Engineer: The target is an erythromycin esterase family protein, and the site poses a double problem: its strands have backbone groups that need hydrogen bonds, and oily side chains that need cover from water.

The target sequence is: MFENAKWIVENKSKNGKAFIWAHNEHINNKGFGNYSNRNIYNFGRHMKEYFKNDYYSVGFDFGTGTQAGYFSNTNEKPSWKKVELNKPFAKTYAETLIDTKDEIYFIDIYKALNGSSSNFFKKKTEQIVAGGGGFNPKNNHLYQKKFSEMYDGLIFVKNITLPTNNLISK

The starting minibinder is: LNPRILAVYFDSPELDRYAGDGDIPIGDYEEEVTEDYVELRARFEVGATFEAVIRLPRELFETPVYVTPPEVSARLL

The two are predicted to dock like this:
């Protein structure tokens, strides 16, 4: 994945610019899963180490709402199910980030580290893993993160909605 | 905000349908700056050709924490 993206950026880019769409676990600057997992490189960490400040990752997080969850760690057939979250989990970044009037907003974390909010982003705090496996509240999907080292920017959505037509099982 | 390589996630059922497993959608993007917005247009292929358009408010580049919500969309070409 990294080698192909590196080749595309260095050899195919017309304007020297590239756009990448992938989940937080793939694009963040540090790695998969818990922040303390050393030497487990994701795509984004390879990109950030090679391209440095030319690579800007934008994380996604949310407060409440509905999401599809993939249930695969049971004796039952794997399936997609509707999952609702009525409040952010305690001791998460989202518990603080939800306290705003805006339904959707962007934070430039890189710039925020020079301001009064820096300690909030530098603290190791939990986040819901919002990826291809979705989210299952019965199985703890909270992973320790450190936003100051993982994302250059963040899109926060106060309440996510799952359109009815998007609950189609694959 | 004008990175050489912009990596982002947003919810797109159409991109989820066509991206599949194992491939990361990547393509060129161009920037167009207007009075009120910075528009980022990306074209990439993941089983089909897509154009993604991200509109960021100009104030994003002046405000470190808090800005008008971005507009994002993707469509099949």
């Amino acid at each position: 994945m990294f080698e192909n993206a590196k080749w595309i950026v260095e050899n195919k880019s017309k304007n020297g610019k590239a756009f990448i769409w992938a989940h937080n676990e793939h694009i963040n600057n540090k790695g998969f899963g818990n922040y303390s997992n050393r030497n487990i490189y994701n795509f984004g960490r390879h990109m950030k180490e090679y391209f440095k400040n030319d690579y800007y990752s934008v994380g996604f997080d949310f407060g409440t709402g509905t999401q599809a969850g993939y249930f695969s760690n049971t004796n039952e057939k794997p399936s997609w199910k509707k999952v609702e979250l009525n409040k952010p989990f305690a001791k998460t970044y989202a518990e603080t980030l939800i306290d705003t009037k805006d339904e959707i907003y962007f934070i430039d974390i890189y710039k925020a580290l020079n301001g009064s909010s820096s300690n909030f982003f530098k603290k190791k705090t939990e986040q819901i893993v919002a990826g291809g496996g979705g989210f299952n509240p019965k199985n703890n999907h909270l992973y320790q993160k450190k936003f100051s080292e993982m994302y250059d920017g963040l899109i926060f959505v106060k309440n996510i909605t799952l359109p009815t037509n998007n609950l189609i099982s694959k | 905000l004008n990175p050489r390589i912009l990596a982002v996630y947003f919810d797109s059922p159409e991109l989820d349908r066509y991206a599949g497993d194992g491939d990361i959608p990547i393509g060129d993007y161009e920037e167009e700056v207007t009075e009120d917005y910075v528009e980022l247009r990306a074209r990439f292929e993941v089983g089909a050709t897509f154009e993604a358009v991200i509109r960021l408010p100009r104030e994003l580049f002046e405000t470190p924490v808090y800005v008008t919500p971005p507009e994002v969309s993707a469509r099949l070409l």

Analyst: All structures and binding effects here are computed, so experiments might show something different. Each trial alters the best design so far, called the template.

Engineer: The first trial is P25L. This binder proline lies against target W21 and shares a backbone hydrogen bond with it. What happens?

Analyst: The design is predicted to bind better and becomes the template. Leucine keeps both contacts. It probably suits this strand because, unlike proline, it has a backbone NH and readily adopts an extended shape.

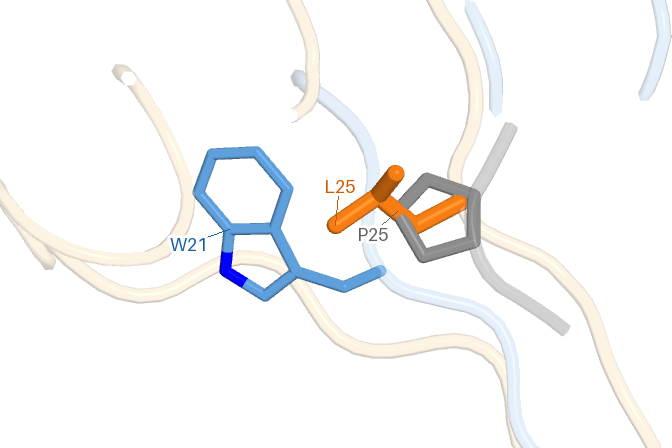
P25L beside target W21, with the old side chain gray, the new one orange and the target blue. The close-ups each come from a single predicted structure, whose polar contacts are dashed; some don't hold up in repeat predictions, and the text doesn't count them.

Engineer: What about L60F with P70A? The binder's helical L60 touches target F106, while its loop residue P70 has no steady partner.

Analyst: Predicted binding is far better, and both changes join the template. Binder F60 still meets target F106, while A70 forms a backbone hydrogen bond with target I104 and rests against I104 and Y105. Aromatic packing may help, as may extending the strand pairing once proline is gone, but their shares cannot be separated.

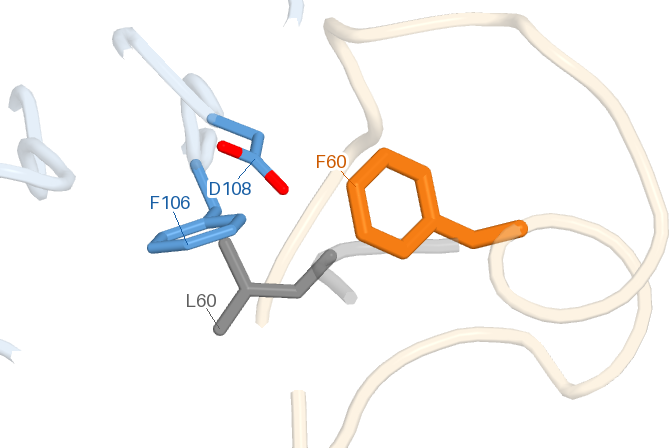
L60F near target F106 and D108, with the old binder overlaid on the new pose.

Engineer: And V8A with Y29L? On the binder's strands, V8 touches target F19 and V58 and pairs with the I20 and A22 backbones, while Y29 covers target K17, A18 and F19.

Analyst: This is predicted to bind about the same, so the template stays. Those contacts persist, and L29 adds a backbone bond to target K17. The extra bulk of the original residues seems dispensable, at least in this combination.

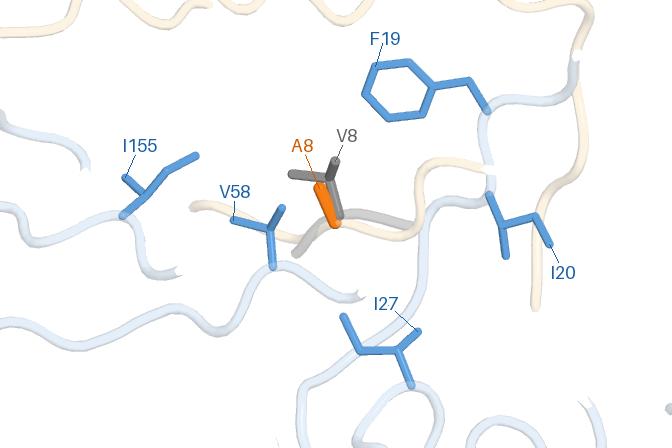
V8A among target F19, I20, I27, V58 and I155.

Engineer: How do R4Q and G27V fare? Binder R4, in a loop, has a salt bridge to target D54 and a backbone bond to A18. Binder G27 pairs with the backbone of target F19.

Analyst: The pair is predicted to bind worse and is dropped. Both backbone bonds survive and valine gains contact with target F19, but neutral glutamine touches D54 without a salt bridge. The lost charge is a plausible cause, though valine might also crowd its strand.

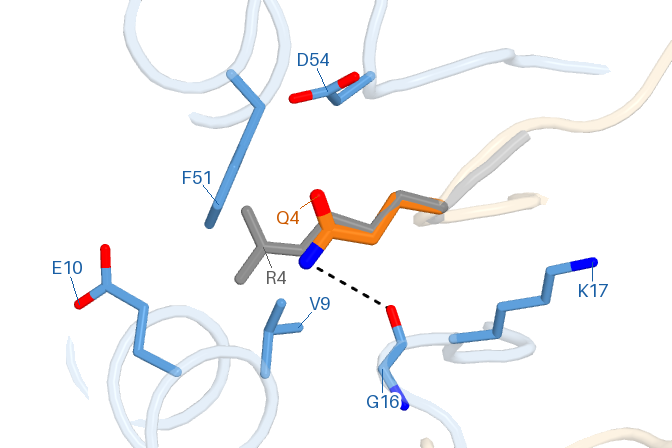
R4Q near target E10, K17, F51 and D54.

Engineer: Take L1Y with I24L, both in binder loops. L1 touches target Y56 and F106, and I24 touches target M1, A22 and F43.

Analyst: That design is predicted to bind far worse, and neither change is kept. Tyrosine loses target F106, leucine trades target A22 for I20, and binder N2 loses its hydrogen bond to target K17. Shape may matter at either position, although these shifts do not clearly explain so large a drop.

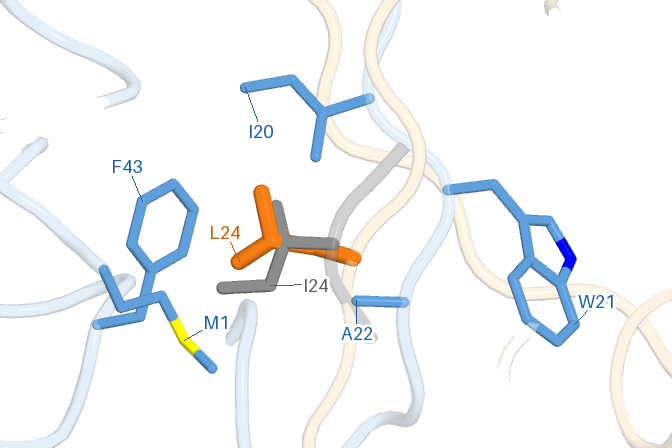
I24L among target M1, I20, A22 and F43.

Engineer: What does L15S do? This leucine, in the binder's first helix, leans on target W21.

Analyst: Predicted binding is essentially unchanged, and the template keeps leucine. Serine has no lasting contact, but nearby binder residues pick up target F60, T161 and P163. Either they compensate or the leucine contributes little.

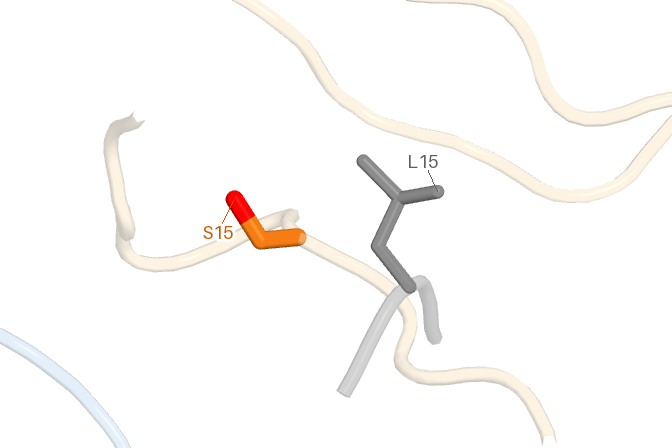
L15S with the old binder overlaid on the new pose and no target residue near enough to draw.

Engineer: And I5M? In the binder's first strand, I5 sits among target V9, I20, M47, F51 and Y55, with backbone bonds to D54 and Y56.

Analyst: It is predicted to bind about equally well, so isoleucine stays. Methionine keeps the backbone bonds and most of the packing, exchanging target I20 for D54. Its flexible, oily chain probably fills much the same space.

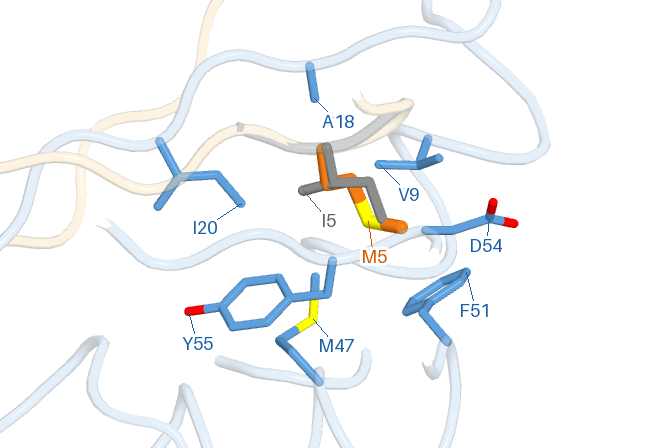
I5M among target V9, I20, M47, F51 and Y55.

Engineer: How about I5V in that same cluster, with D28I? Binder D28, in the second strand, rests against target K14.

Analyst: Binding is predicted to be far worse, and both are discarded. Valine loses target I20 and F51, while I28 only grazes the target. Since methionine also loses I20 without penalty, failing to reach F51 is the more suggestive difference, but D28I could be responsible too.

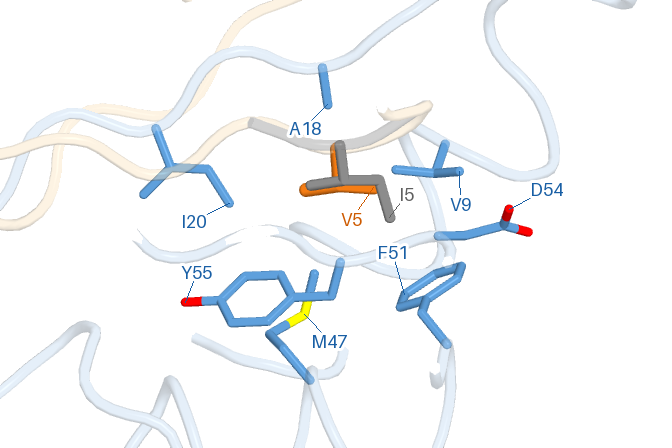
I5V among target V9, I20, M47, F51 and Y55.

Engineer: What follows from D11H? This binder loop aspartate touches the target's F60.

Analyst: The variant is predicted to bind better, and H11 enters the template. Histidine keeps target F60 and also reaches L162. A largely neutral ring likely suits these nonpolar neighbours better than a carboxylate, which is costly to shield from water.

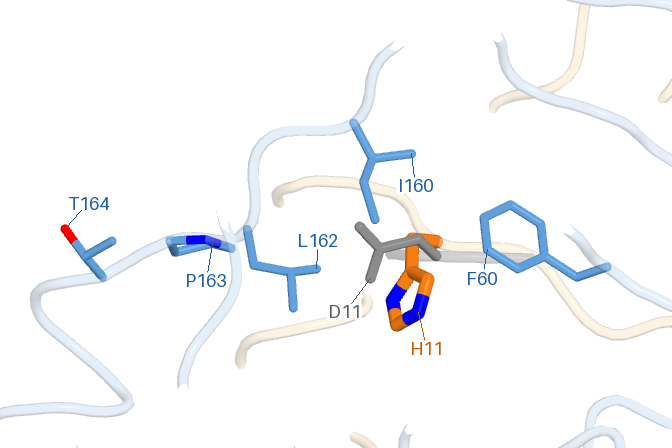
D11H near target F60, I160, L162 and P163.

Engineer: Consider T68A. This threonine in the binder's fifth strand both touches target F106 and bonds to its backbone.

Analyst: The prediction is for similar binding, so the template is unchanged. Alanine gives up the packing but retains the backbone bond, suggesting that threonine's side chain adds little.

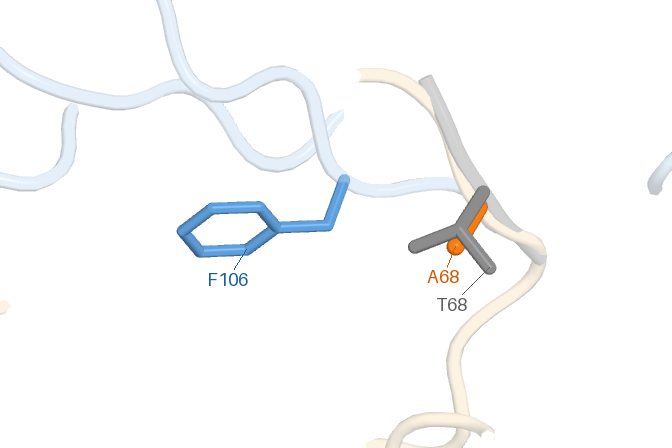
T68A beside target F106.

Engineer: What of D16L with L25E? The binder's helical D16 touches target P163, and L25 lies against target W21 while pairing with its backbone.

Analyst: Together they are predicted to bind worse, so neither carries forward. Binder L16 finds no steady partner, and E25 keeps only the backbone bond. Charged glutamate probably covers tryptophan less well than leucine or proline does, though the loss at position 16 may also count.

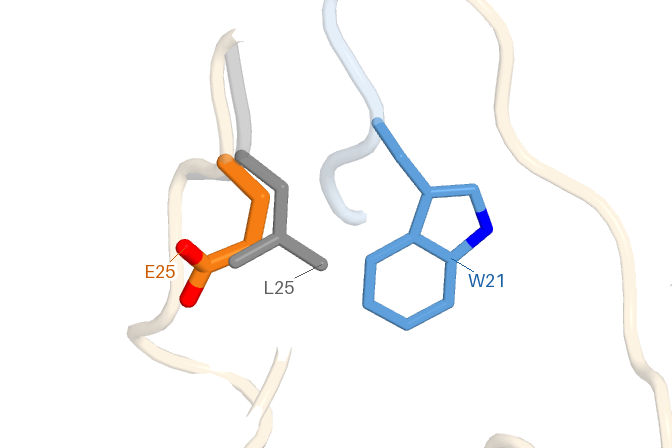
L25E beside target W21.

Engineer: And Y9F? Binder Y9, in the first strand, contacts target W21, A22, H23, N24 and F60, with a backbone bond to V58.

Analyst: Predicted binding holds level, and tyrosine stays. Phenylalanine makes all the same contacts, so the hydroxyl appears unnecessary.

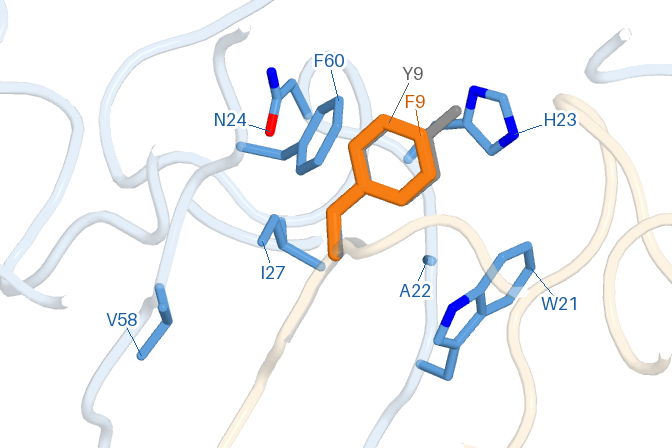
Y9F among target W21, A22, H23, N24 and F60.

Engineer: What about V8I? That is the binder valine against target F19 and V58.

Analyst: It is predicted to bind much like the template and is not adopted. Isoleucine preserves the packing and backbone bonds. Taken with the alanine variant, this suggests that strand pairing matters more here than exact size.

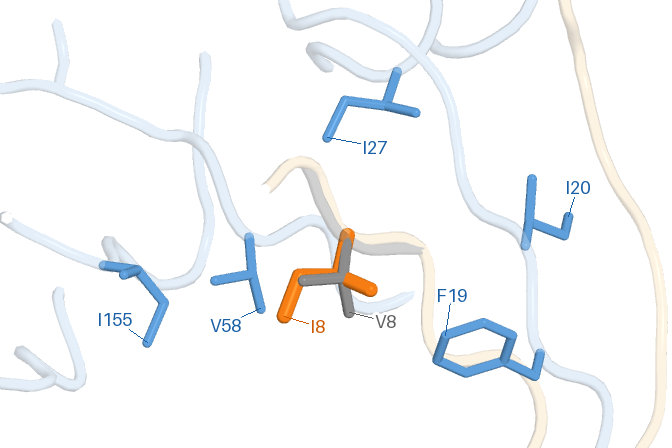
V8I among target F19, I20, I27, V58 and I155.

Engineer: How does V67A do? This valine in the binder's fifth strand touches target Y105 and I107.

Analyst: Little changes in predicted binding, so valine remains. Alanine holds target Y105 but loses I107. That contact may be minor, or offset as binder F60 gains target D108 and K111.

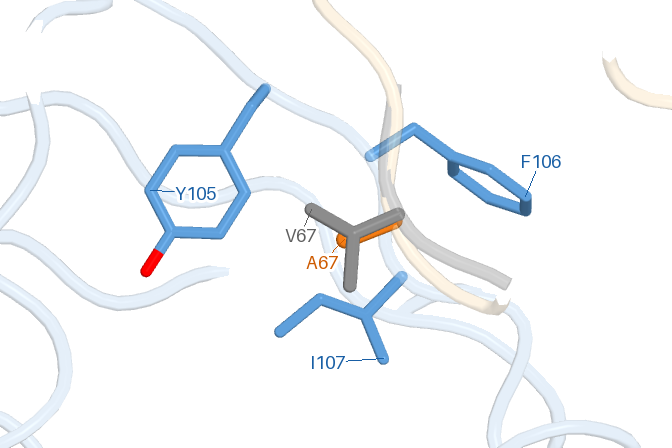
V67A near target Y105, F106 and I107.

Engineer: And D21Y? This binder loop aspartate touches target H23 and G131, bonds through its backbone to H26, and hydrogen bonds to the G132 backbone.

Analyst: It is predicted to bind about the same, leaving the template as it is. Tyrosine adds packing against target E25 and G132 but loses the G132 hydrogen bond, perhaps an even trade.

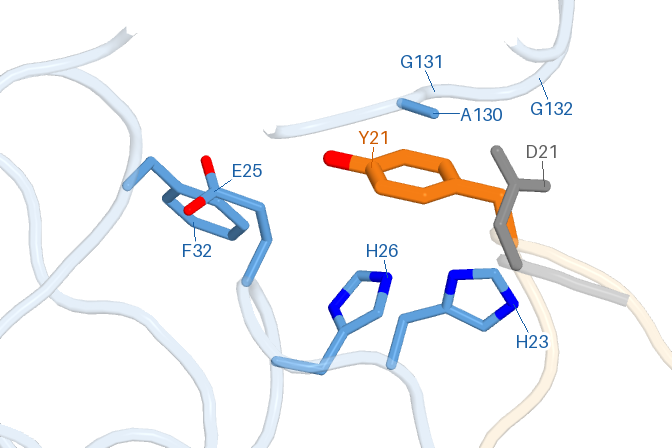
D21Y near target H23, E25, H26, G131 and G132.

Engineer: Which design is best overall?

Analyst: The one carrying D11H, P25L, L60F and P70A, which is predicted to bind far better than the start.

Its sequence is: LNPRILAVYFHSPELDRYAGDGDILIGDYEEEVTEDYVELRARFEVGATFEAVIRLPREFFETPVYVTPAEVSARLL

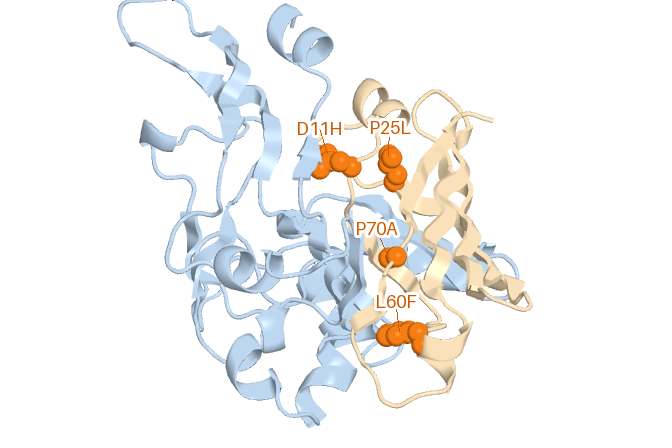
The final complex, with the target pale blue, the binder pale orange and side chains that differ from the start as orange spheres.

Engineer: So what does this target want from a binder?

Analyst: The predictions favor backbone pairing reinforced by nonpolar cover. Binder residues 4 to 9 pair with the target stretches A18 to A22 and D54 to V58. Binder positions 25, 27 and 29 pair with target W21, F19 and K17, and positions 66, 68 and 70 with target D108, F106 and I104.

For side chains, they favor leucine at binder position 25 against target W21, histidine at 11 beside target F60 and L162, and the combination of phenylalanine at 60 with alanine at 70. Binder position 5 accepts isoleucine or methionine, both reaching target F51, and 9 accepts tyrosine or phenylalanine. Positions 8, 15, 21, 29, 67 and 68 tolerate the changes tried.

They argue against proline at binder position 25 and possibly 70. With less certainty, because the changes came in pairs, they also discourage shortening residue 5, putting a negative charge at 25, removing the R4 salt bridge, or disturbing binder L1, D16, I24, G27 and D28.